The binder, a nanobody, covered a largely helical surface of the bacterial ribonuclease VapC22. Tryptophan, methionine and alanine lay there among charged side chains, and the site extended onto neighbouring loops.

Target sequence: MAGSGVILDTHALLWMDRDDPALGAQARTLIEAAWRSGRVAVSAISFWEVAMLAERGRVVLPEPVTQWRHGWLQAGLEEVPVDGGIALLATQLRDSHRDSADRFIIATAMHRHATLVTADRLILDWPGGLSRQAADV

Starting nanobody sequence: EVQLVESGGGLVQPGGSLTLSCAASGSIASFGFVAWYRQAPGKKRELVAGIIRKNFKFYMDSVKGRFTISRDNAKNSVYLQMNSLRAEDTAVYYCAAKRVLRSVAEYYWGQGTLVTVSS

Here is the predicted structure of the unmutated complex.
């Protein structure tokens, strides 16, 4: 495991993409430091979520989602696939979140021993063993 | 292979302004990290400001509110607007760009441009 890494949840990635002021100063500092060492990642599920949000008109991307994803990866963002280990871990996350996509993201962060950047209060208040950074502070 | 060439350095009085430019010999659209670093005599090179991908900007604390980084992919250029300059801003300023191709990080550095802030 290469040092302290960061997993962004889907909304944190979108906030970063727009340089959104909702992304707080502490989260920005953590992301910047991790980015310089190549240790910022997302779950592959986050690109599925962005595609669905864009299809439903909930998010407007500056380009088609395929090109948007390729641009992020070419920039150095790591995409973590959902393998069997992560999938099985996600089934075991009791009381963490009702949304299956969020469980995959949590499982990815746990699997990678990374800090999850999120504004979701259910994730932030979850009593399980997960390193977390509130995205809005 | 991309080459980075800085310009715009010079001698300026405290409180003055300079704009640094960094021209790339090729497309910078694929560079997910562009930045300005600086190195004062006898000191280590330090990150001054950076842009992650298109929009995510960050600055070292001592330059926040005084310096603005920008990039123009159509002109293959990166800029640093430096206002309210102070003596401690005296340094050689370097343009840097990073991209990842096939899981390999590629770093490119310019040769530097000297900024001197003195009365």

Residues are numbered sequentially along each chain, without an antibody numbering scheme. All structures and binding outcomes here came from computation, with nothing measured at the bench.

Of the nanobody's binding loops, CDR2 made most of the initial contacts, around target M16, D17, W35, E63 and W72, while CDR1 and CDR3 met the target near Q74. Each variant was made from, and compared with, the best design so far, called the parent.

## Variant 1: positions 32, 33 and 99

The model said that G to I at position 32, F to W at position 33 and R to H at position 99 together greatly weakened the interface. In CDR1, I32 packed against target Q74 and A75, where glycine had made little contact. However, binder W33 and H99 found no steady partners, and framework residue L47 left target R36. The bulkier CDR1 may have shifted the nanobody, though no single substitution could be blamed. The parent was kept.

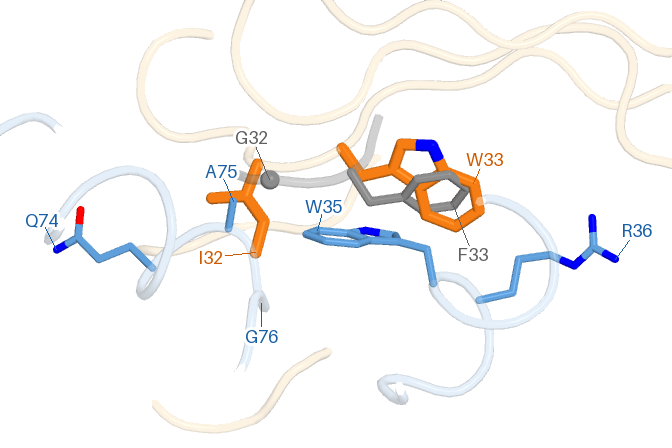
G to I at position 32 and F to W at position 33 near target W35, R36, Q74 and A75, with old side chains gray, new ones orange and target residues blue. Dashes in these pictures mark polar contacts in a single prediction; a bond that most other predictions lack is treated as absent in the text.

## Variant 2: positions 53, 101 and 107

In comparison to the parent, the binder carrying R to K at position 53, L to W at position 101 and Y to Q at position 107 showed essentially no change in predicted affinity. Lysine in CDR2 lost contact with target A75 but preserved the salt bridges to D17 and E63, suggesting that either positive side chain could serve. The CDR3 substitutions made little or no contact. None was carried forward.

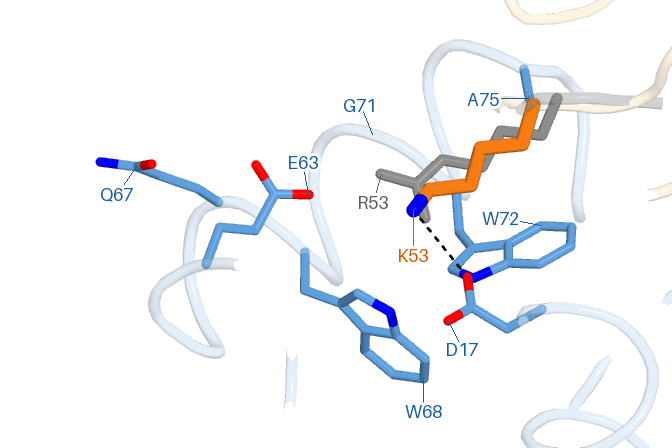
R to K at position 53, with target D17, E63, G71, W72 and A75.

## Variant 3: position 32

G to N at position 32 was best thought of as a downgrade to predicted binding. Glycine had only brushed target W35 and A75, whereas asparagine rested against A75. Added contact need not help: a polar amide beside a methyl group may give up water without gaining a hydrogen bond. Glycine stayed.

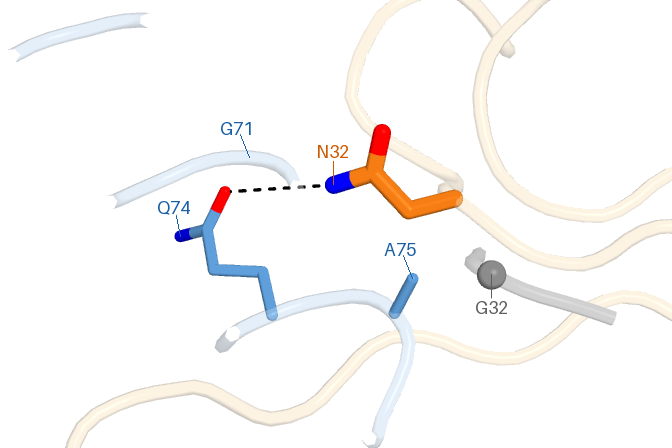
G to N at position 32, beside target G71, Q74 and A75.

## Variant 4: positions 53 and 58

With R to I at position 53 and F to K at position 58, the variant's predicted engagement with the target faded sharply. In the parent, R53 had paired with target D17 and E63, and F58 had lain against target E32. The variant could not be placed reliably, so its contacts were unknown, although isoleucine could not have supplied those salt bridges. The pair was dropped.

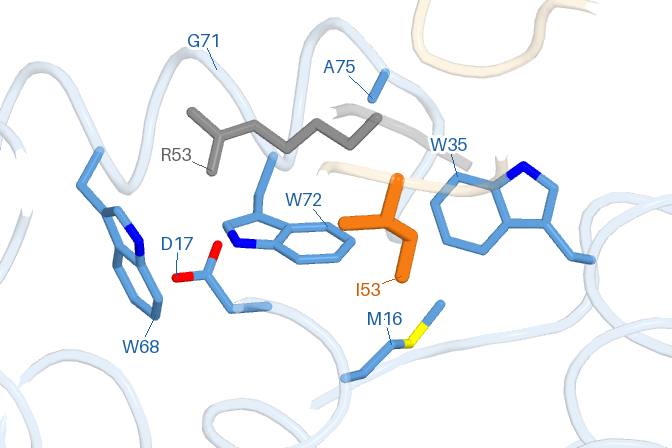
R to I at position 53, laid onto the parent's pose, near target D17, G71, W72 and A75.

## Variant 5: positions 32 and 55

According to the model, G to Y at position 32 with N to G at position 55 weakened the interface severely. The tyrosine pressed against target Q74 and A75, while position 55 lost its hydrogen bond to the backbone of target D17. Binder V100 gained contact with target Q74, but binder L47 and I52 parted from target R36 and M16, respectively. As in variant 1, bulk at position 32 may have displaced the binder. Neither substitution was kept.

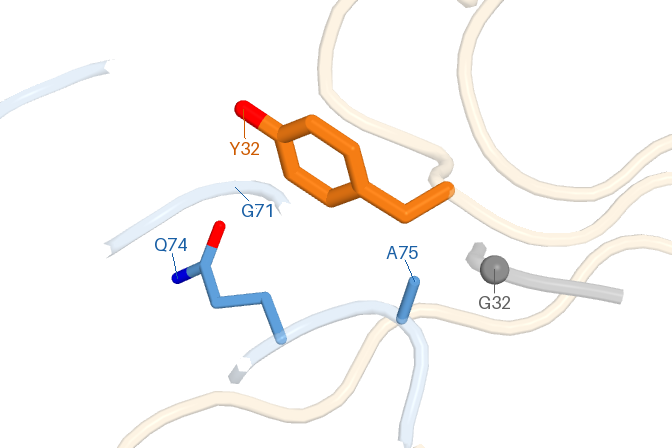
G to Y at position 32, beside target G71, Q74 and A75.

## Variant 6: positions 32, 52 and 56

Relative to the parent, the binder carrying G to Y at position 32, I to H at position 52 and F to H at position 56 showed a large loss of predicted affinity. Binder I52 had packed against target M16 and W35, and binder F56 against M16, D19, L23 and R28. Polar histidines plausibly suited this partly hydrophobic patch less well, but no dependable bound structure emerged to check that idea. The parent stood.

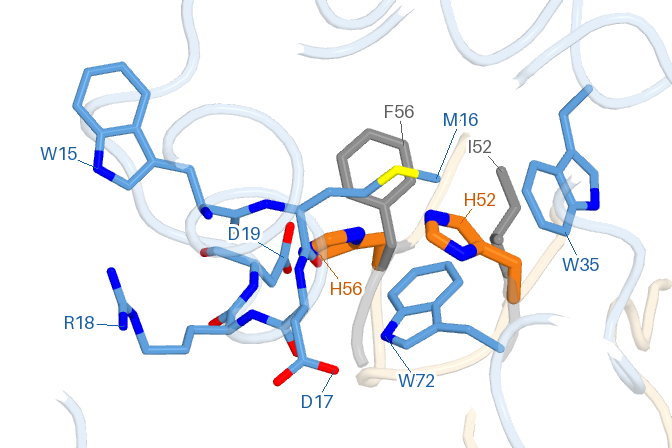
I to H at position 52 and F to H at position 56, laid onto the parent's pose, near target M16, D19 and W35.

## Variant 7: position 56

F to M at position 56 amounted to a neutral substitution for modelled binding. Methionine held on to target M16, L23 and R28 while losing D19, and binder F33 gained contact with target R36. A flexible hydrophobic chain could apparently stand in for the ring, but with no advantage, phenylalanine stayed.

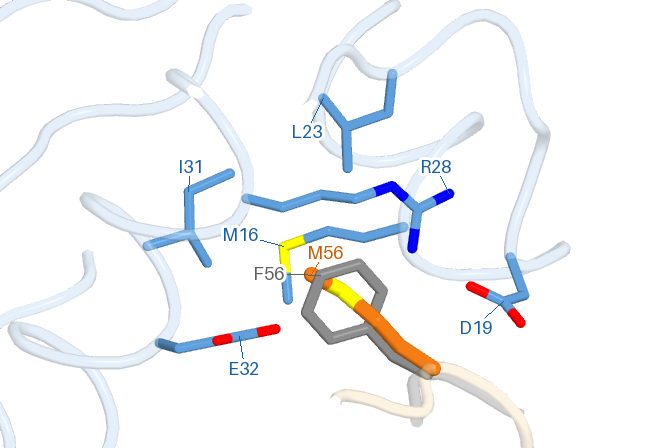
F to M at position 56, among target M16, D19, L23 and R28.

## Variant 8: positions 52, 53 and 55

For the variant with I to N at position 52, R to F at position 53 and N to S at position 55, engagement was predicted to fall steeply. CDR2 gave up its hydrophobic partner for target M16 and W35, the charge of R53, and the amide that had bonded to target D17. The variant's placement was too uncertain for new contacts to be read, and it was set aside.

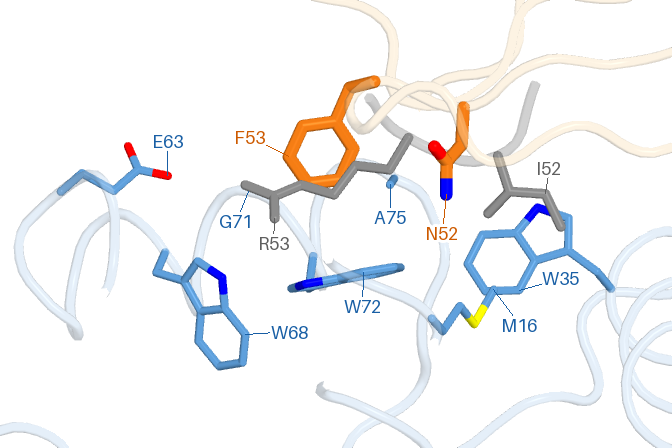
R to F at position 53 and I to N at position 52, with target M16, W35, E63 and W72.

## Variant 9: position 55

The model indicated that N to H at position 55 left the interface about as strong as before. The hydrogen bond to the backbone of target D17 gave way to glancing contact with D17, R18 and D19. That bond therefore seemed dispensable, although the parent kept its asparagine.

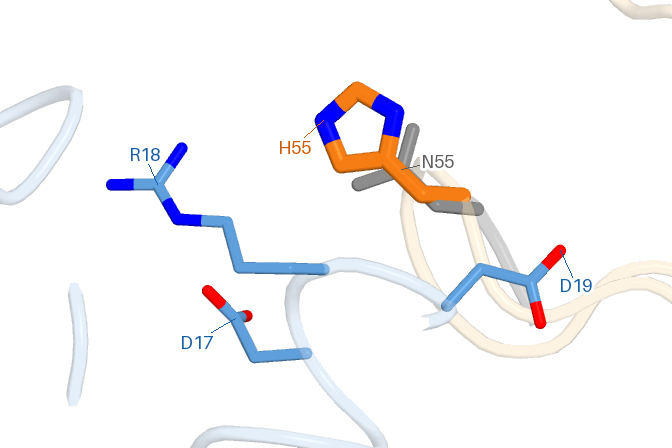
N to H at position 55, beside target D17, R18 and D19.

## Variant 10: position 32

Compared with the parent, the binder carrying G to V at position 32 showed about the same predicted affinity. Valine packed against target Q74 and A75, and binder I52 and V100 gained target W72 and Q74, respectively. In exchange, L47 lost target R36, I52 lost target M16, and R53 lost its salt bridge to target D17. A small nonpolar side chain seemed tolerable, with gains and losses roughly cancelling. It was not adopted.

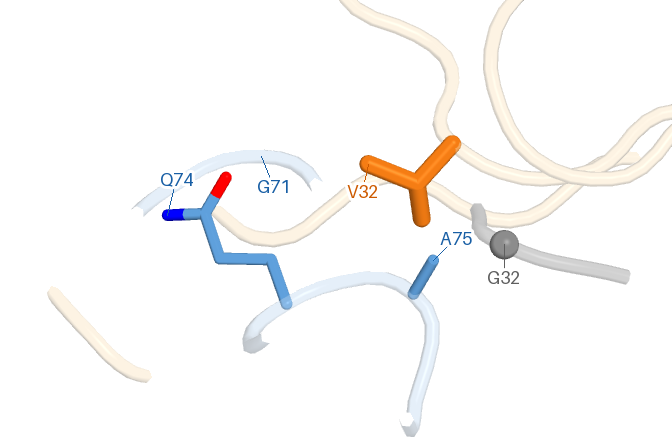
G to V at position 32, beside target G71, Q74 and A75.

## Variant 11: position 53

R to E at position 53 counted as a downgrade to computed binding. Glutamate still lay against target G71 and W72 and even hydrogen-bonded to the W72 backbone, but the salt bridges to D17 and E63 were gone. Made alone, this substitution gave the most direct evidence that these acidic neighbours favoured a positive charge. Arginine was retained.

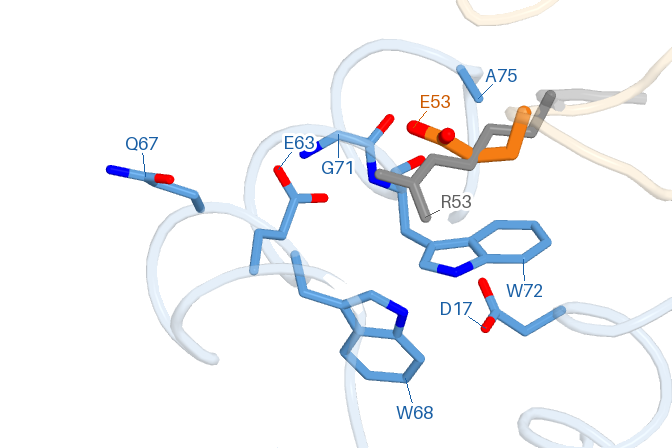
R to E at position 53, with target D17, E63, G71 and W72.

## Variant 12: position 33

With F to M at position 33, predicted engagement with the target intensified. Phenylalanine had only grazed target W35, whereas methionine settled against W35 and R36. Binder K98 also gained a hydrogen bond to the backbone of target R36. The flexible chain probably fitted this helical surface more closely than a rigid ring could, consistent with tryptophan's lack of steady contact in variant 1. This variant became the parent.

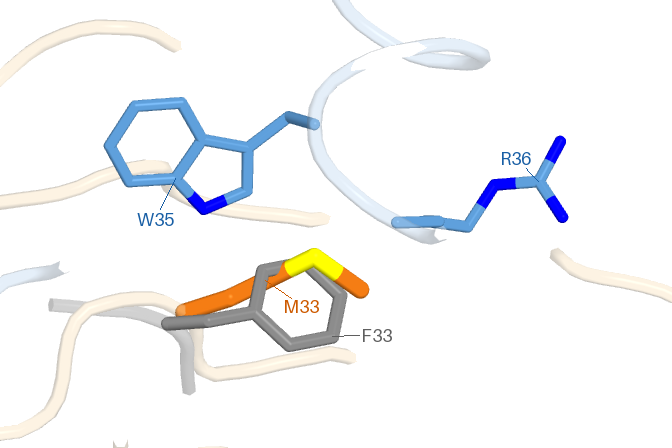
F to M at position 33, beside target W35 and R36.

## Variant 13: positions 30 and 55

In the model, S to W at position 30 with N to H at position 55 left the strength of the interface intact. Tryptophan in CDR1 touched target Q74 as serine had, finding no new partner for its large ring. Histidine again traded the hydrogen bond to target D17 for light contact. Neither was carried forward.

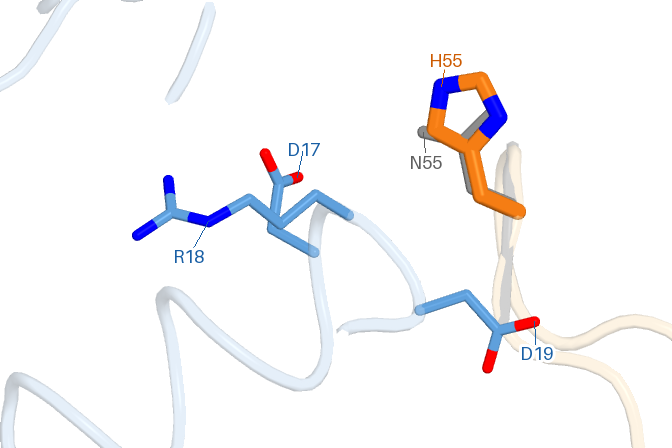
N to H at position 55, near target D17, R18 and D19.

## Variant 14: positions 53, 55 and 100

Against the parent, the binder carrying R to M at position 53, N to R at position 55 and V to T at position 100 showed a loss of predicted affinity. M53 preserved the packing against target G71, W72 and A75 but formed no salt bridges, and the more polar T100 loosened contact with target G76. R55 kept the hydrogen bond to target D17, added a salt bridge to it and touched R18, which apparently did not compensate. The parent was unchanged.

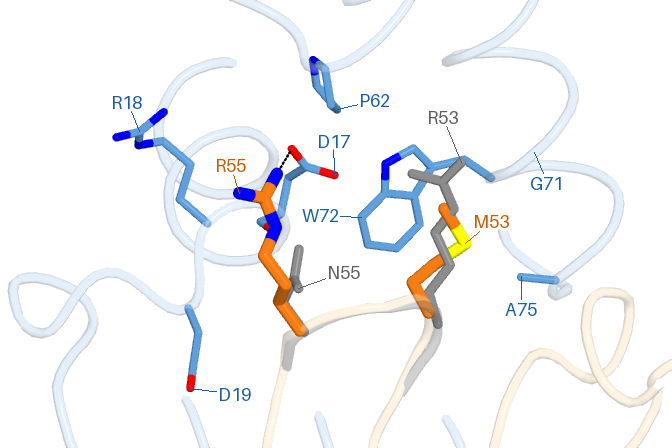
R to M at position 53 and N to R at position 55, with target D17, R18, G71, W72 and A75.

## Variant 15: positions 56 and 107

Together, F to H at position 56 and Y to F at position 107 were a predicted downgrade to binding. Histidine gained a hydrogen bond to target E32 but lost hydrophobic contact with L23. Removing the hydroxyl at position 107 eliminated a hydrogen bond that this parent made to the backbone of target R36, and binder R53 slipped off target A75. Either substitution could have been responsible, and both were dropped.

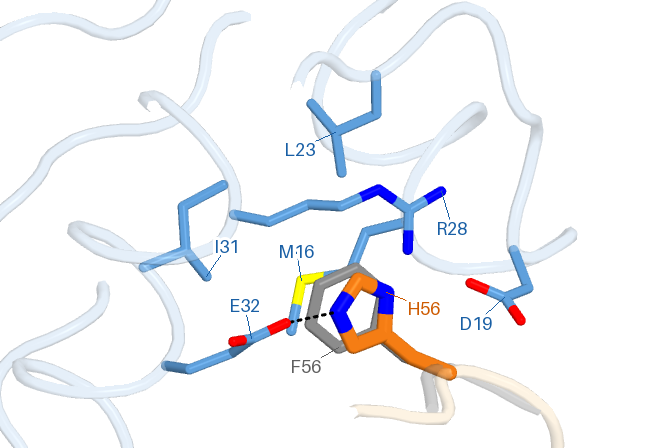
F to H at position 56, among target M16, L23, R28 and E32.

## Variant 16: positions 98, 104 and 107

With K to L at position 98, V to Y at position 104 and Y to Q at position 107, the variant's engagement was predicted to strengthen. Binder K98 had hydrogen-bonded to the backbone of target W35 and R36, and Y107 to that of R36. Those bonds disappeared, but L98 packed against R36, and Y104 made a backbone-to-backbone hydrogen bond with target S37, where valine had made no lasting contact.

Binder V100 also reached target W35, and binder R102 formed a salt bridge with target E78, despite coming near the like-charged target R112. CDR3 appeared to have settled differently, though no one substitution could take the credit. All three passed into the new parent.

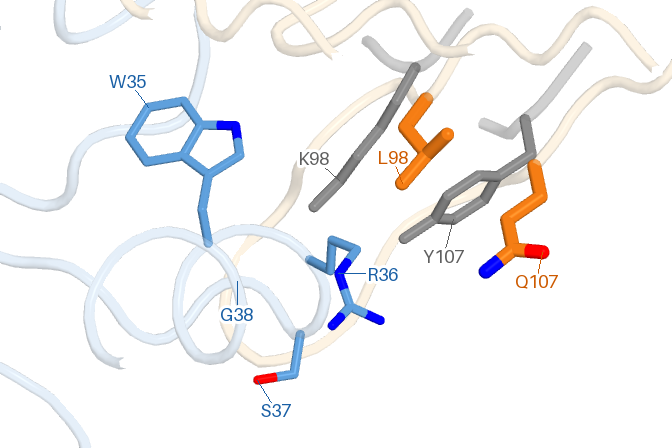
K to L at position 98 and Y to Q at position 107, near target W35, R36, S37 and G38.

## Variant 17: positions 101 and 107

The model said that L to Y at position 101 with Q to Y at position 107 strengthened the interface. Y101 only skimmed target G38, as leucine had, and the restored Y107 lightly touched target R36, where glutamine had had no steady partner. Farther away, binder F56 gained contact with target I31. These small changes did not clearly explain the gain. The variant became the parent.

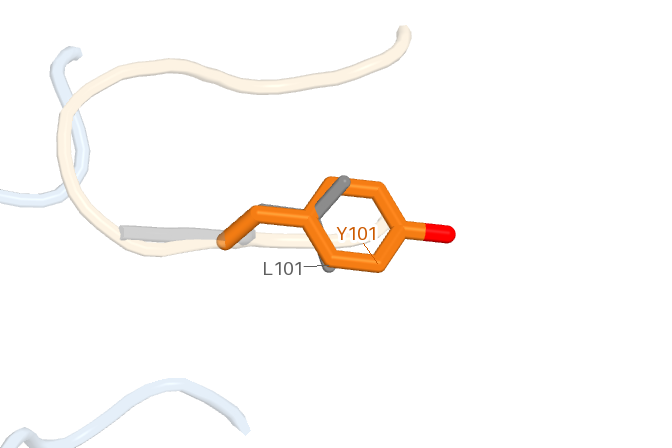
L to Y at position 101, with no target residue near enough to be drawn.

## Variant 18: positions 101, 103 and 104

In comparison to the parent, the binder carrying Y to V at position 101, S to G at position 103 and Y to V at position 104 showed a loss of predicted affinity. Positions 103 and 104 lost their backbone pairing with target G38 and S37, and V101 made no stable contact. Binder G32 and V100 lost their hold on target W35, as did S30 on target Q74. New contacts from V100 to target G38 and Y107 to target R36 apparently fell short of compensating. Side chains influence a loop's shape, which may be why replacing them disturbed backbone bonds. The parent was kept.

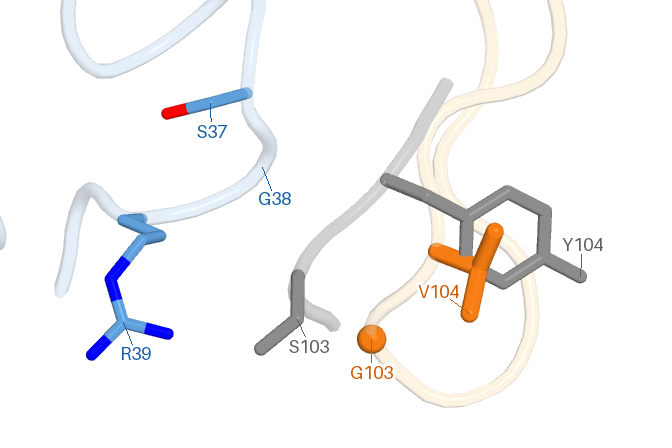
S to G at position 103 and Y to V at position 104, beside target S37, G38 and R39.

## The best design and what the target favoured

Variant 17 was the best overall, with predicted binding far better than that of the starting nanobody. It carried F to M at position 33, K to L at position 98, L to Y at position 101 and V to Y at position 104, with position 107 back at its original tyrosine.

Final nanobody sequence: EVQLVESGGGLVQPGGSLTLSCAASGSIASFGMVAWYRQAPGKKRELVAGIIRKNFKFYMDSVKGRFTISRDNAKNSVYLQMNSLRAEDTAVYYCAALRVYRSYAEYYWGQGTLVTVSS

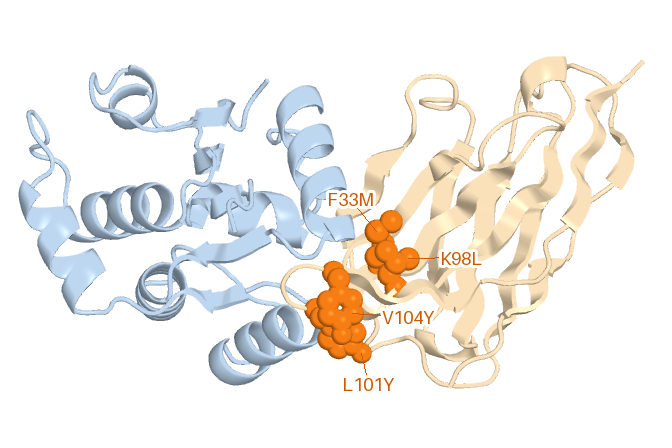
The whole final complex, with the target pale blue, the binder pale orange and the side chains that differ from the start as orange spheres.

In CDR2, the predictions favoured a positive side chain at position 53, facing target D17 and E63. They also favoured hydrophobic residues at position 52, against target M16 and W35, and at position 56, against target M16, L23 and R28, although position 52 was never changed alone. Position 55 tolerated histidine. In CDR1, they preferred flexible methionine at position 33, against target W35 and R36, and glycine or valine at position 32.

In CDR3, they favoured a loop that laid L98 on target R36 and V100 on target W35 and G76, brought R102 to target E78, and paired the backbone of positions 103 and 104 with target G38 and S37. Tyrosines at positions 101, 104 and 107 belonged to that arrangement, though the evidence came only from combined substitutions.

The predictions argued most directly against a negative charge at position 53 and asparagine at position 32. They also disfavoured combinations that put bulky residues at position 32, removed the charge at 53, made 52 or 56 polar, or undid the backbone pairing of CDR3 with the target.